# Substitutions in a minibinder against a colicin E3/pyocin S6 family cytotoxin

The target is a Paraburkholderia cytotoxin of the colicin E3/pyocin S6 family, possibly a single domain of it.

Target sequence: MATLNAGGNGGDGRQTNPSKADSPVWQGLNNAGKGIKTDGQLFYEWDYTHSDIEVYNKRGEHLGSMDPVTGQIYKPAVRGRTLNR

The site centers on the target's Gly71–Lys75 strand and its flanking loops, with Leu63, Arg59 and Glu61 nearby. The 85-residue binder meets it with its second and third helices.

Starting binder: QSALARAIEKLREMVQRYRAQLEASGDDDERERIFEAMLEEQRELQAESGLSPRESFTFNGEFRNMLFELWDLLLDRLRRRSSSQ

Computed backbone of the complex, before any changes:
């Protein structure tokens, strides 16, 4: 169906990406307070708009967006995006 | 040498190539294109390396660590160039 293939989320209310609770990557990370997660080096914030994971260094500088199923960085860093703590 | 070890070795070499391009670039739009090209090549390298799902997860983590080191160094250089004024 053409409307279902418009490159967005599912057209009948289903998510095409996992929820935060269903992300194996997110669930495998450690809590770092205030809804942020960490693996000891990097910091991770869930992006509810895109259902993916934003990745930051310890200075809060954006490094890219991560696929919540595979852990692959699939979008580059966005200039000026910072971890909101 | 395992498939994972070979893949990580190739990944490191690839990241060094793109690091040189990023360091040489003075244009934010060009750096974004270079980053996108690096993400595509990393995706192709992973796909051709014959990795198990567990190995792919490890590979993705190593790439994130390399991106962390790369980005931190690049930001330091940009700040130093600005302060030389």
């Amino acid at each position: 169906m053409a409307t279902l293939n418009a490159g967005g989320n599912g057209g009948d209310g289903r998510q095409t990406n996992p929820s935060k609770a269903d992300s194996p990557v997110w669930q495998g990370l450690n809590n770092a307070g205030k809804g942020i997660k960490t693996d000891g080096q990097l910091f991770y914030e869930w992006d509810y708009t895109h259902s993916d994971i934003e990745v930051y260094n310890k200075r809060g500088e954006h490094l890219g967006s991560m696929d919540p199923v595979t852990g692959q960085i699939y979008k580059p860093a966005v200039r000026g995006r910072t971890l909101n703590r | 040498q395992s498939a994972l070890a070979r893949a990580i070795e190739k990944l490191r070499e690839m990241v060094q190539r793109y690091r040189a391009q990023l360091e040489a670039s003075g244009d934010d739009d060009e750096r974004e294109r270079i980053f996108e090209a690096m993400l595509e090549e990393q995706r192709e390298l992973q796909a051709e390396s014959g990795l198990s799902p567990r190995e792919s997860f490890t590979f993705n983590g190593e790439f994130r660590n390399m991106l962390f080191e790369l980005w931190d160094l690049l930001l330091d250089r940009l700040r130093r160039r600005s302060s030389s004024q």

All structures and binding outcomes here are computed, not measured. Each variant is compared with its parent sequence, the best design at that point.

## Glu36Ala and Phe68Ser

The predicted effect of Glu36Ala with Phe68Ser on binding is favorable. Ala36, in helix 2, loses the glutamate's contact with target Pro76. Ser68, in helix 3, only grazes target Leu42, Asn57 and Leu63, where phenylalanine rested. These losses do not explain the gain, and neither substitution is isolated. Both are carried forward.

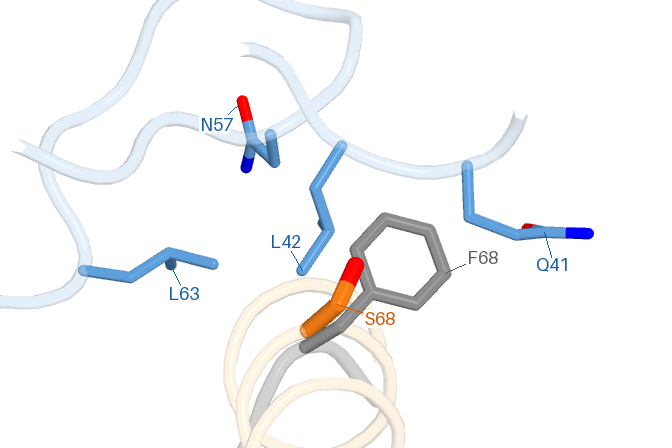
Phe68Ser near target Leu42, Asn57 and Leu63, with the old side chain gray, the new one orange and target residues blue. Throughout, dashed lines are the polar contacts of just the one model drawn; the description keeps to bonds found in a majority of the models.

## Asp28Arg and Leu39Phe

With Asp28Arg and Leu39Phe, the modelled hold on the target is far looser, and no reliable placement emerges. In the parent sequence, Asp28 forms a salt bridge with target Arg79, while Leu39 lies against target Ile73, Lys75 and Pro76. Charge repulsion, crowding by the ring, or both could be responsible.

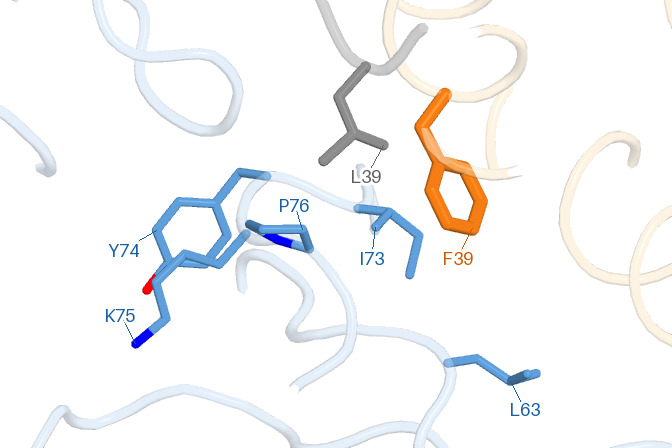
Leu39Phe beside target Ile73, Lys75 and Pro76.

## Asn60Gln

The Asn60Gln variant is a weaker predicted binder than its parent. Gln60, in helix 3, still touches target Gly71 and Gln72 but loses the hydrogen bond to the Thr70 backbone. Binder Gln42 and Phe63 also lose their contacts with target Gln72 and Ile73, respectively. The extra methylene probably misplaces the amide and unsettles its neighbors.

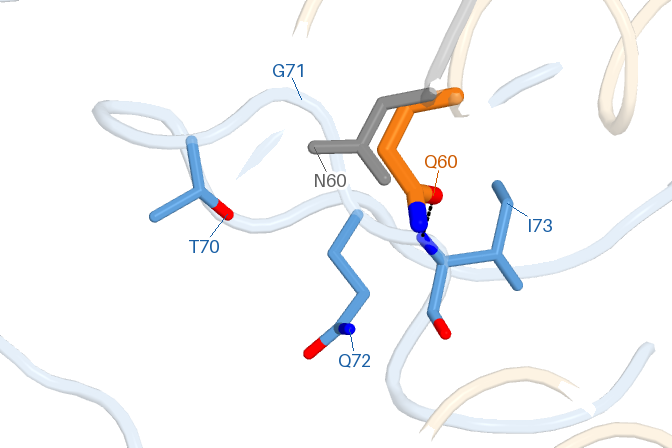
Asn60Gln beside target Thr70, Gly71 and Gln72.

## Glu32Gln

The computed effect of Glu32Gln is neutral. Glu32, in helix 2, only brushes target Arg79, and the glutamine leans on Pro76 instead. The charge appears to contribute little here, and the parent is retained.

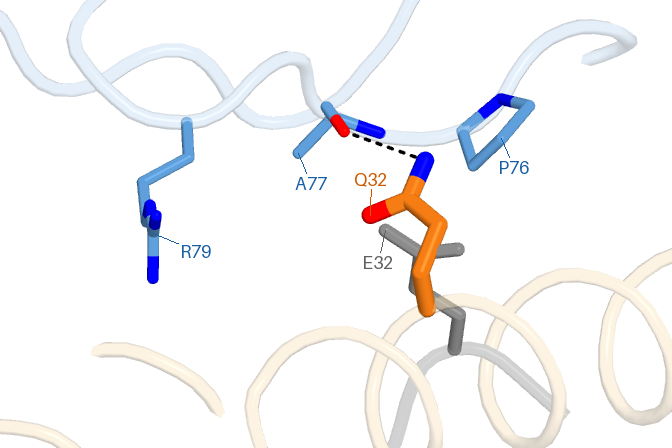
Glu32Gln near target Pro76 and Arg79.

## Leu39Phe and Arg43Val

Leu39Phe with Arg43Val gives a far looser predicted hold, with no dependable binding arrangement. The pair replaces the leucine against target Ile73, Lys75 and Pro76 and the arginine against Gln72. Phe39 is common to this variant and the earlier large loss, suggesting that its ring fits poorly.

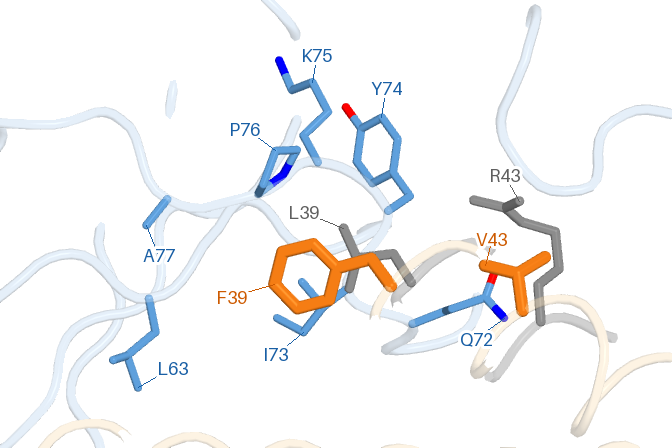
Leu39Phe and Arg43Val near target Gln72, Ile73, Lys75 and Pro76.

## Arg43Val

Arg43Val alone is predicted to bind about as well as the parent, and is not kept. Valine scarcely reaches target Gln72 and binder Gln42 loses its packing there, while binder Glu32 gains contact with target Arg79. This tolerance points further to Phe39 as the cause of the preceding loss.

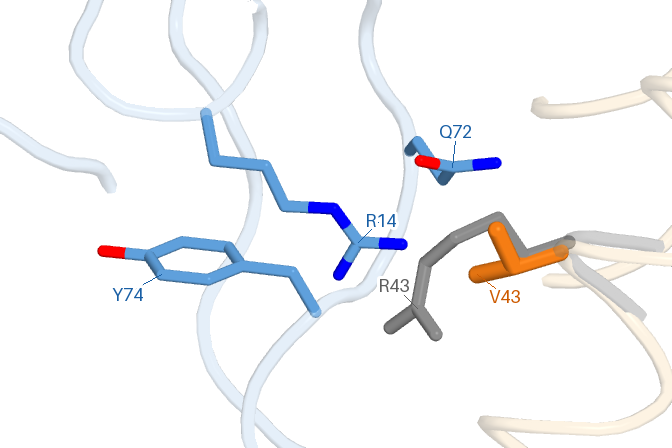
Arg43Val near target Arg14, Gln72 and Tyr74.

## Leu67Glu

The predicted effect of Leu67Glu is severely detrimental, leaving the binder's position uncertain. Leu67, in helix 3, rests against target Ile73. Glutamate probably removes that hydrophobic contact and places a charge where shedding water is costly.

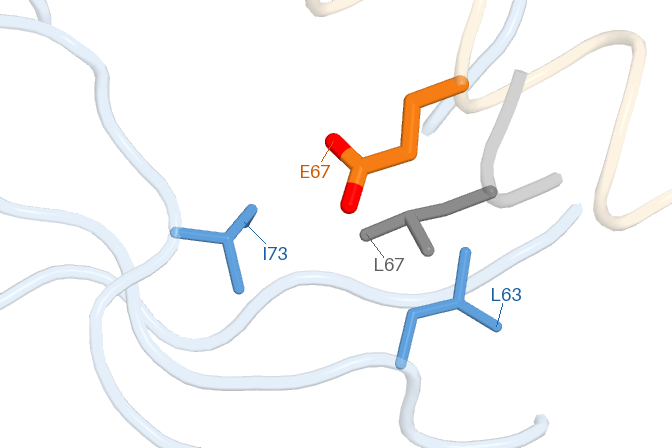
Leu67Glu beside target Leu63 and Ile73.

## Asn65Asp

With Asn65Asp, the modelled hold is neither firmer nor looser. Both side chains make only glancing contact from helix 3 with target Gln41 and Leu42, so the added charge probably stays in solvent. The parent is retained.

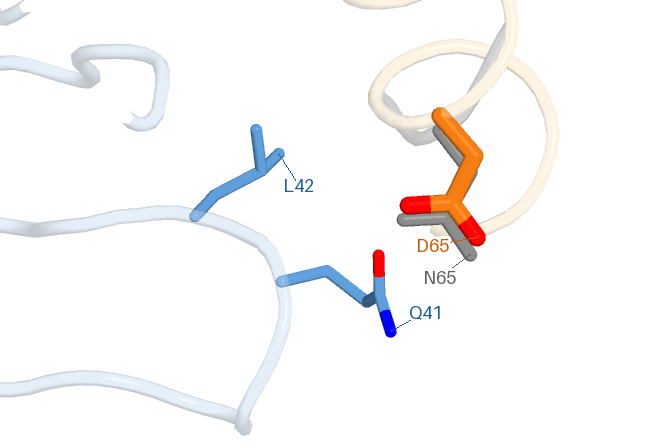
Asn65Asp near target Gln41 and Leu42.

## Leu39Val

The Leu39Val variant is a stronger predicted binder than its parent. Valine keeps contact with target Ile73 and Pro76 and exchanges Lys75 for Tyr74. Binder Gln42 gains a hydrogen bond to the target's Ile73 backbone, and binder Arg43 settles against Tyr74. The smaller side chain may let helix 2 sit closer to the strand, consistent with the losses seen with phenylalanine. Val39 is carried forward.

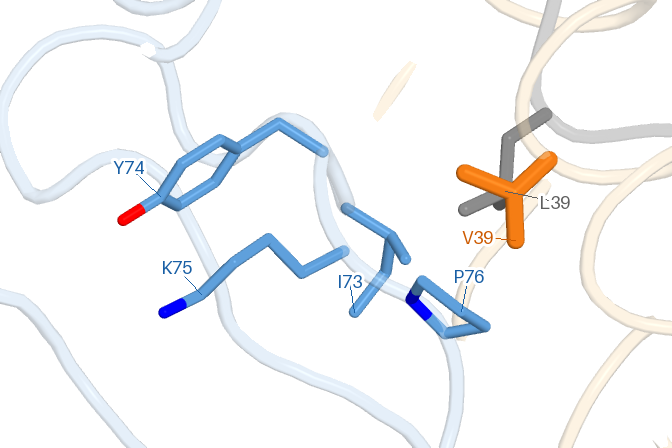
Leu39Val beside target Ile73, Tyr74, Lys75 and Pro76.

## Leu75Thr

The computed effect of Leu75Thr is favorable. Leucine, in helix 3, lies against target Glu61, whereas threonine lightly touches Arg59 and Glu61. Binder Glu32 gains contact with target Arg79, and binder Asp76 loses its salt bridge to Arg59. A small polar residue may suit this charged patch, although the contacts do not clearly explain the gain. Thr75 is carried forward.

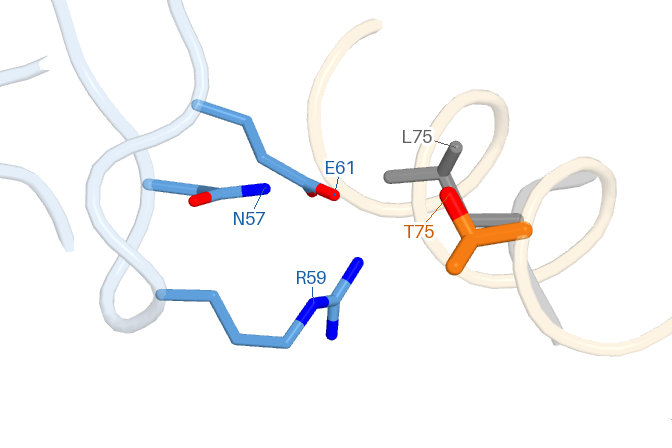
Leu75Thr near target Arg59 and Glu61.

## Glu32Gln in the Val39/Thr75 background

On this parent, Glu32Gln leaves the predicted hold about the same. Glu32 now forms a salt bridge with target Arg79, which glutamine trades for a hydrogen bond to the Ala77 backbone. Binder Arg43 also gains a hydrogen bond to target Gln72. These changes may offset one another, and Glu32 stays.

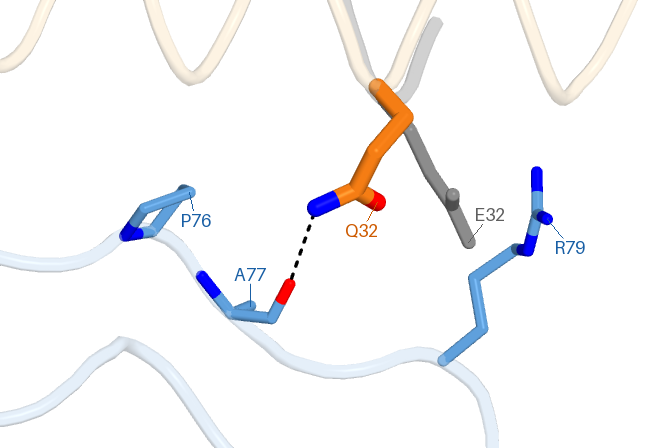
Glu32Gln near target Ala77 and Arg79.

## Gln46Lys and Phe63Gln

The Gln46Lys/Phe63Gln variant is predicted to bind far more weakly, and cannot be placed reliably. Gln46, in helix 2, only skims target Gln72, whereas Phe63, in helix 3, presses against Ile73. Losing that hydrophobic contact is the likelier cause, though the lysine may contribute.

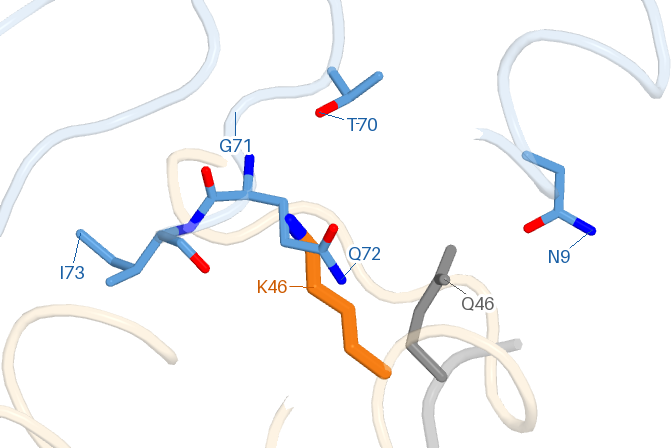
Gln46Lys near target Asn9 and Gln72, with the variant laid onto the parent's pose.

## Phe35Tyr and Phe57Leu

The modelled effect of Phe35Tyr with Phe57Leu is neutral. Both phenylalanines are marginal contacts, Phe35 with target Pro76 and Phe57 with Val25 and Thr70. Tyr35 hydrogen-bonds to the target's Leu63 backbone and meets Pro76 and Ala77, while Leu57 rests on Thr70. Binder Trp71 loses contact with Ala77, possibly cancelling these gains. Neither substitution is kept here.

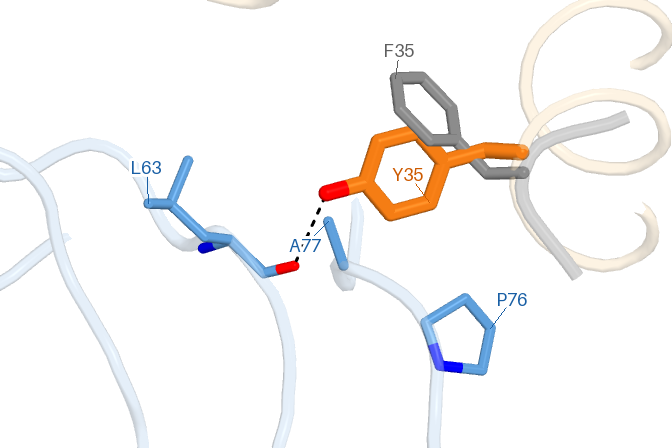
Phe35Tyr near target Leu63, Pro76 and Ala77.

## Glu32Gln and Leu51Arg

With Glu32Gln and Leu51Arg, the predicted hold is looser. Gln32 again trades the salt bridge with target Arg79 for a hydrogen bond to the Ala77 backbone. Because that change alone is neutral, Leu51Arg is implicated. Neither residue at this loop position contacts the target steadily, so an effect on the binder's own fold is possible.

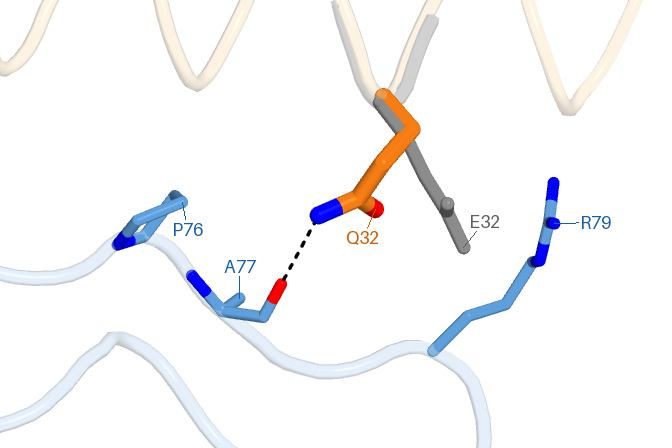
Glu32Gln near target Pro76, Ala77 and Arg79.

## Phe35Tyr and Phe63Gln

The Phe35Tyr/Phe63Gln variant is a far weaker predicted binder, with no trustworthy placement. The pair alters a slight contact with target Pro76 and removes the ring against Ile73. Tyr35 is tolerated alongside Leu57, whereas both Gln63 variants lose heavily, suggesting that position 63 needs its hydrophobic side chain.

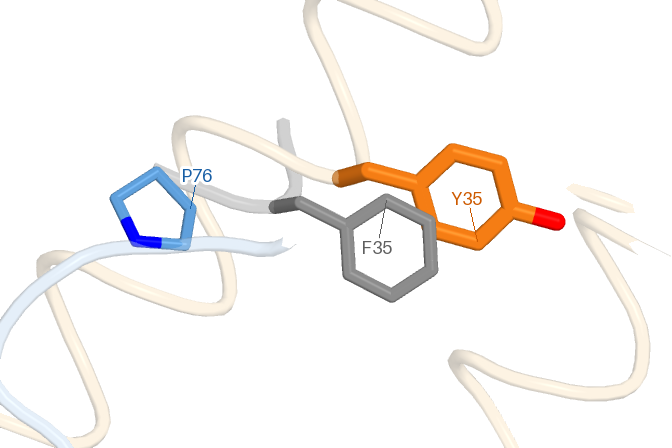
Phe35Tyr near target Pro76, with the variant laid onto the parent's pose.

## Pro53Tyr and Phe57Leu

The predicted effect of Pro53Tyr with Phe57Leu is favorable. Pro53, in helix 3, has no lasting target contact, but tyrosine lies against target Val69 and hydrogen-bonds to its backbone. Leu57 again rests on target Thr70, while binder Asp28 loses its packing against Arg79. Tyr53 plausibly helps by extending the interface, although neither substitution is tested alone. Both are carried forward.

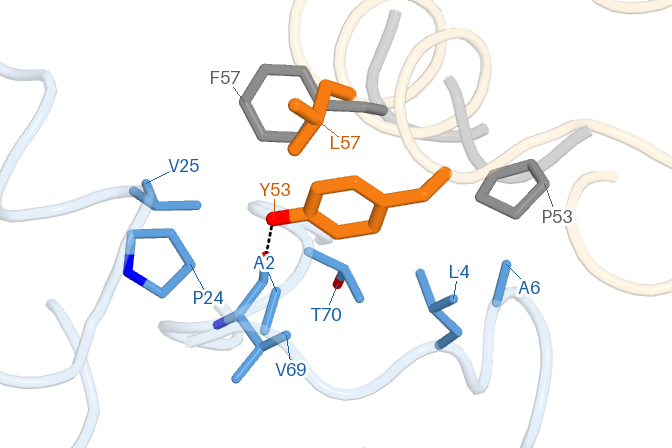
Pro53Tyr and Phe57Leu near target Val25, Val69 and Thr70.

## Final design

The best design carries Glu36Ala, Leu39Val, Pro53Tyr, Phe57Leu, Phe68Ser and Leu75Thr. It is predicted to bind far better than the start, with a confidently modelled interface.

Final binder: QSALARAIEKLREMVQRYRAQLEASGDDDERERIFAAMVEEQRELQAESGLSYRESLTFNGEFRNMLSELWDLLTDRLRRRSSSQ

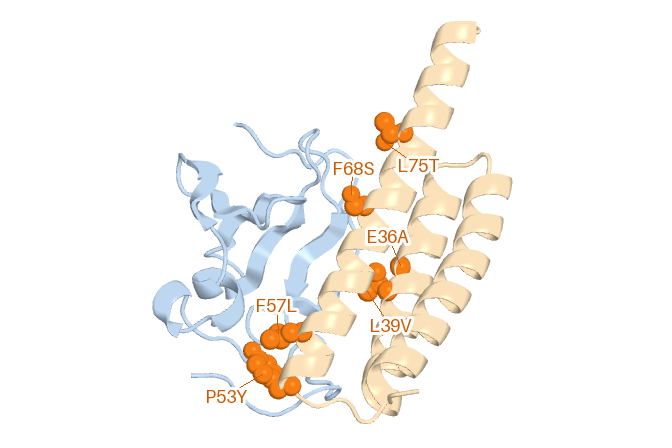
The final complex, with the target pale blue, the binder pale orange and side chains that differ from the start as orange spheres.

## What the target favors

The predictions favor hydrophobic cover for target Ile73, supplied by binder Val39, Phe63 and Leu67, with valine preferred to leucine at 39. Around it, binder Asn60, Arg64 and Gln42 hydrogen-bond to the target backbone at Thr70, Gly71 and Ile73, respectively.

At the edges, they favor Tyr53 with Leu57 against target Val69 and Thr70, small residues at 36 and 68 as a pair, and threonine at 75 beside target Arg59 and Glu61. Binder Asp29 and Glu32 pair with target Arg79, and binder Asp72 with Arg59, although the charge at 32 appears dispensable.

The predictions disfavor a charge at 67 and a longer amide at 60. On evidence from paired substitutions, they also disfavor a bulky ring at 39, a polar residue at 63 and arginine at 51.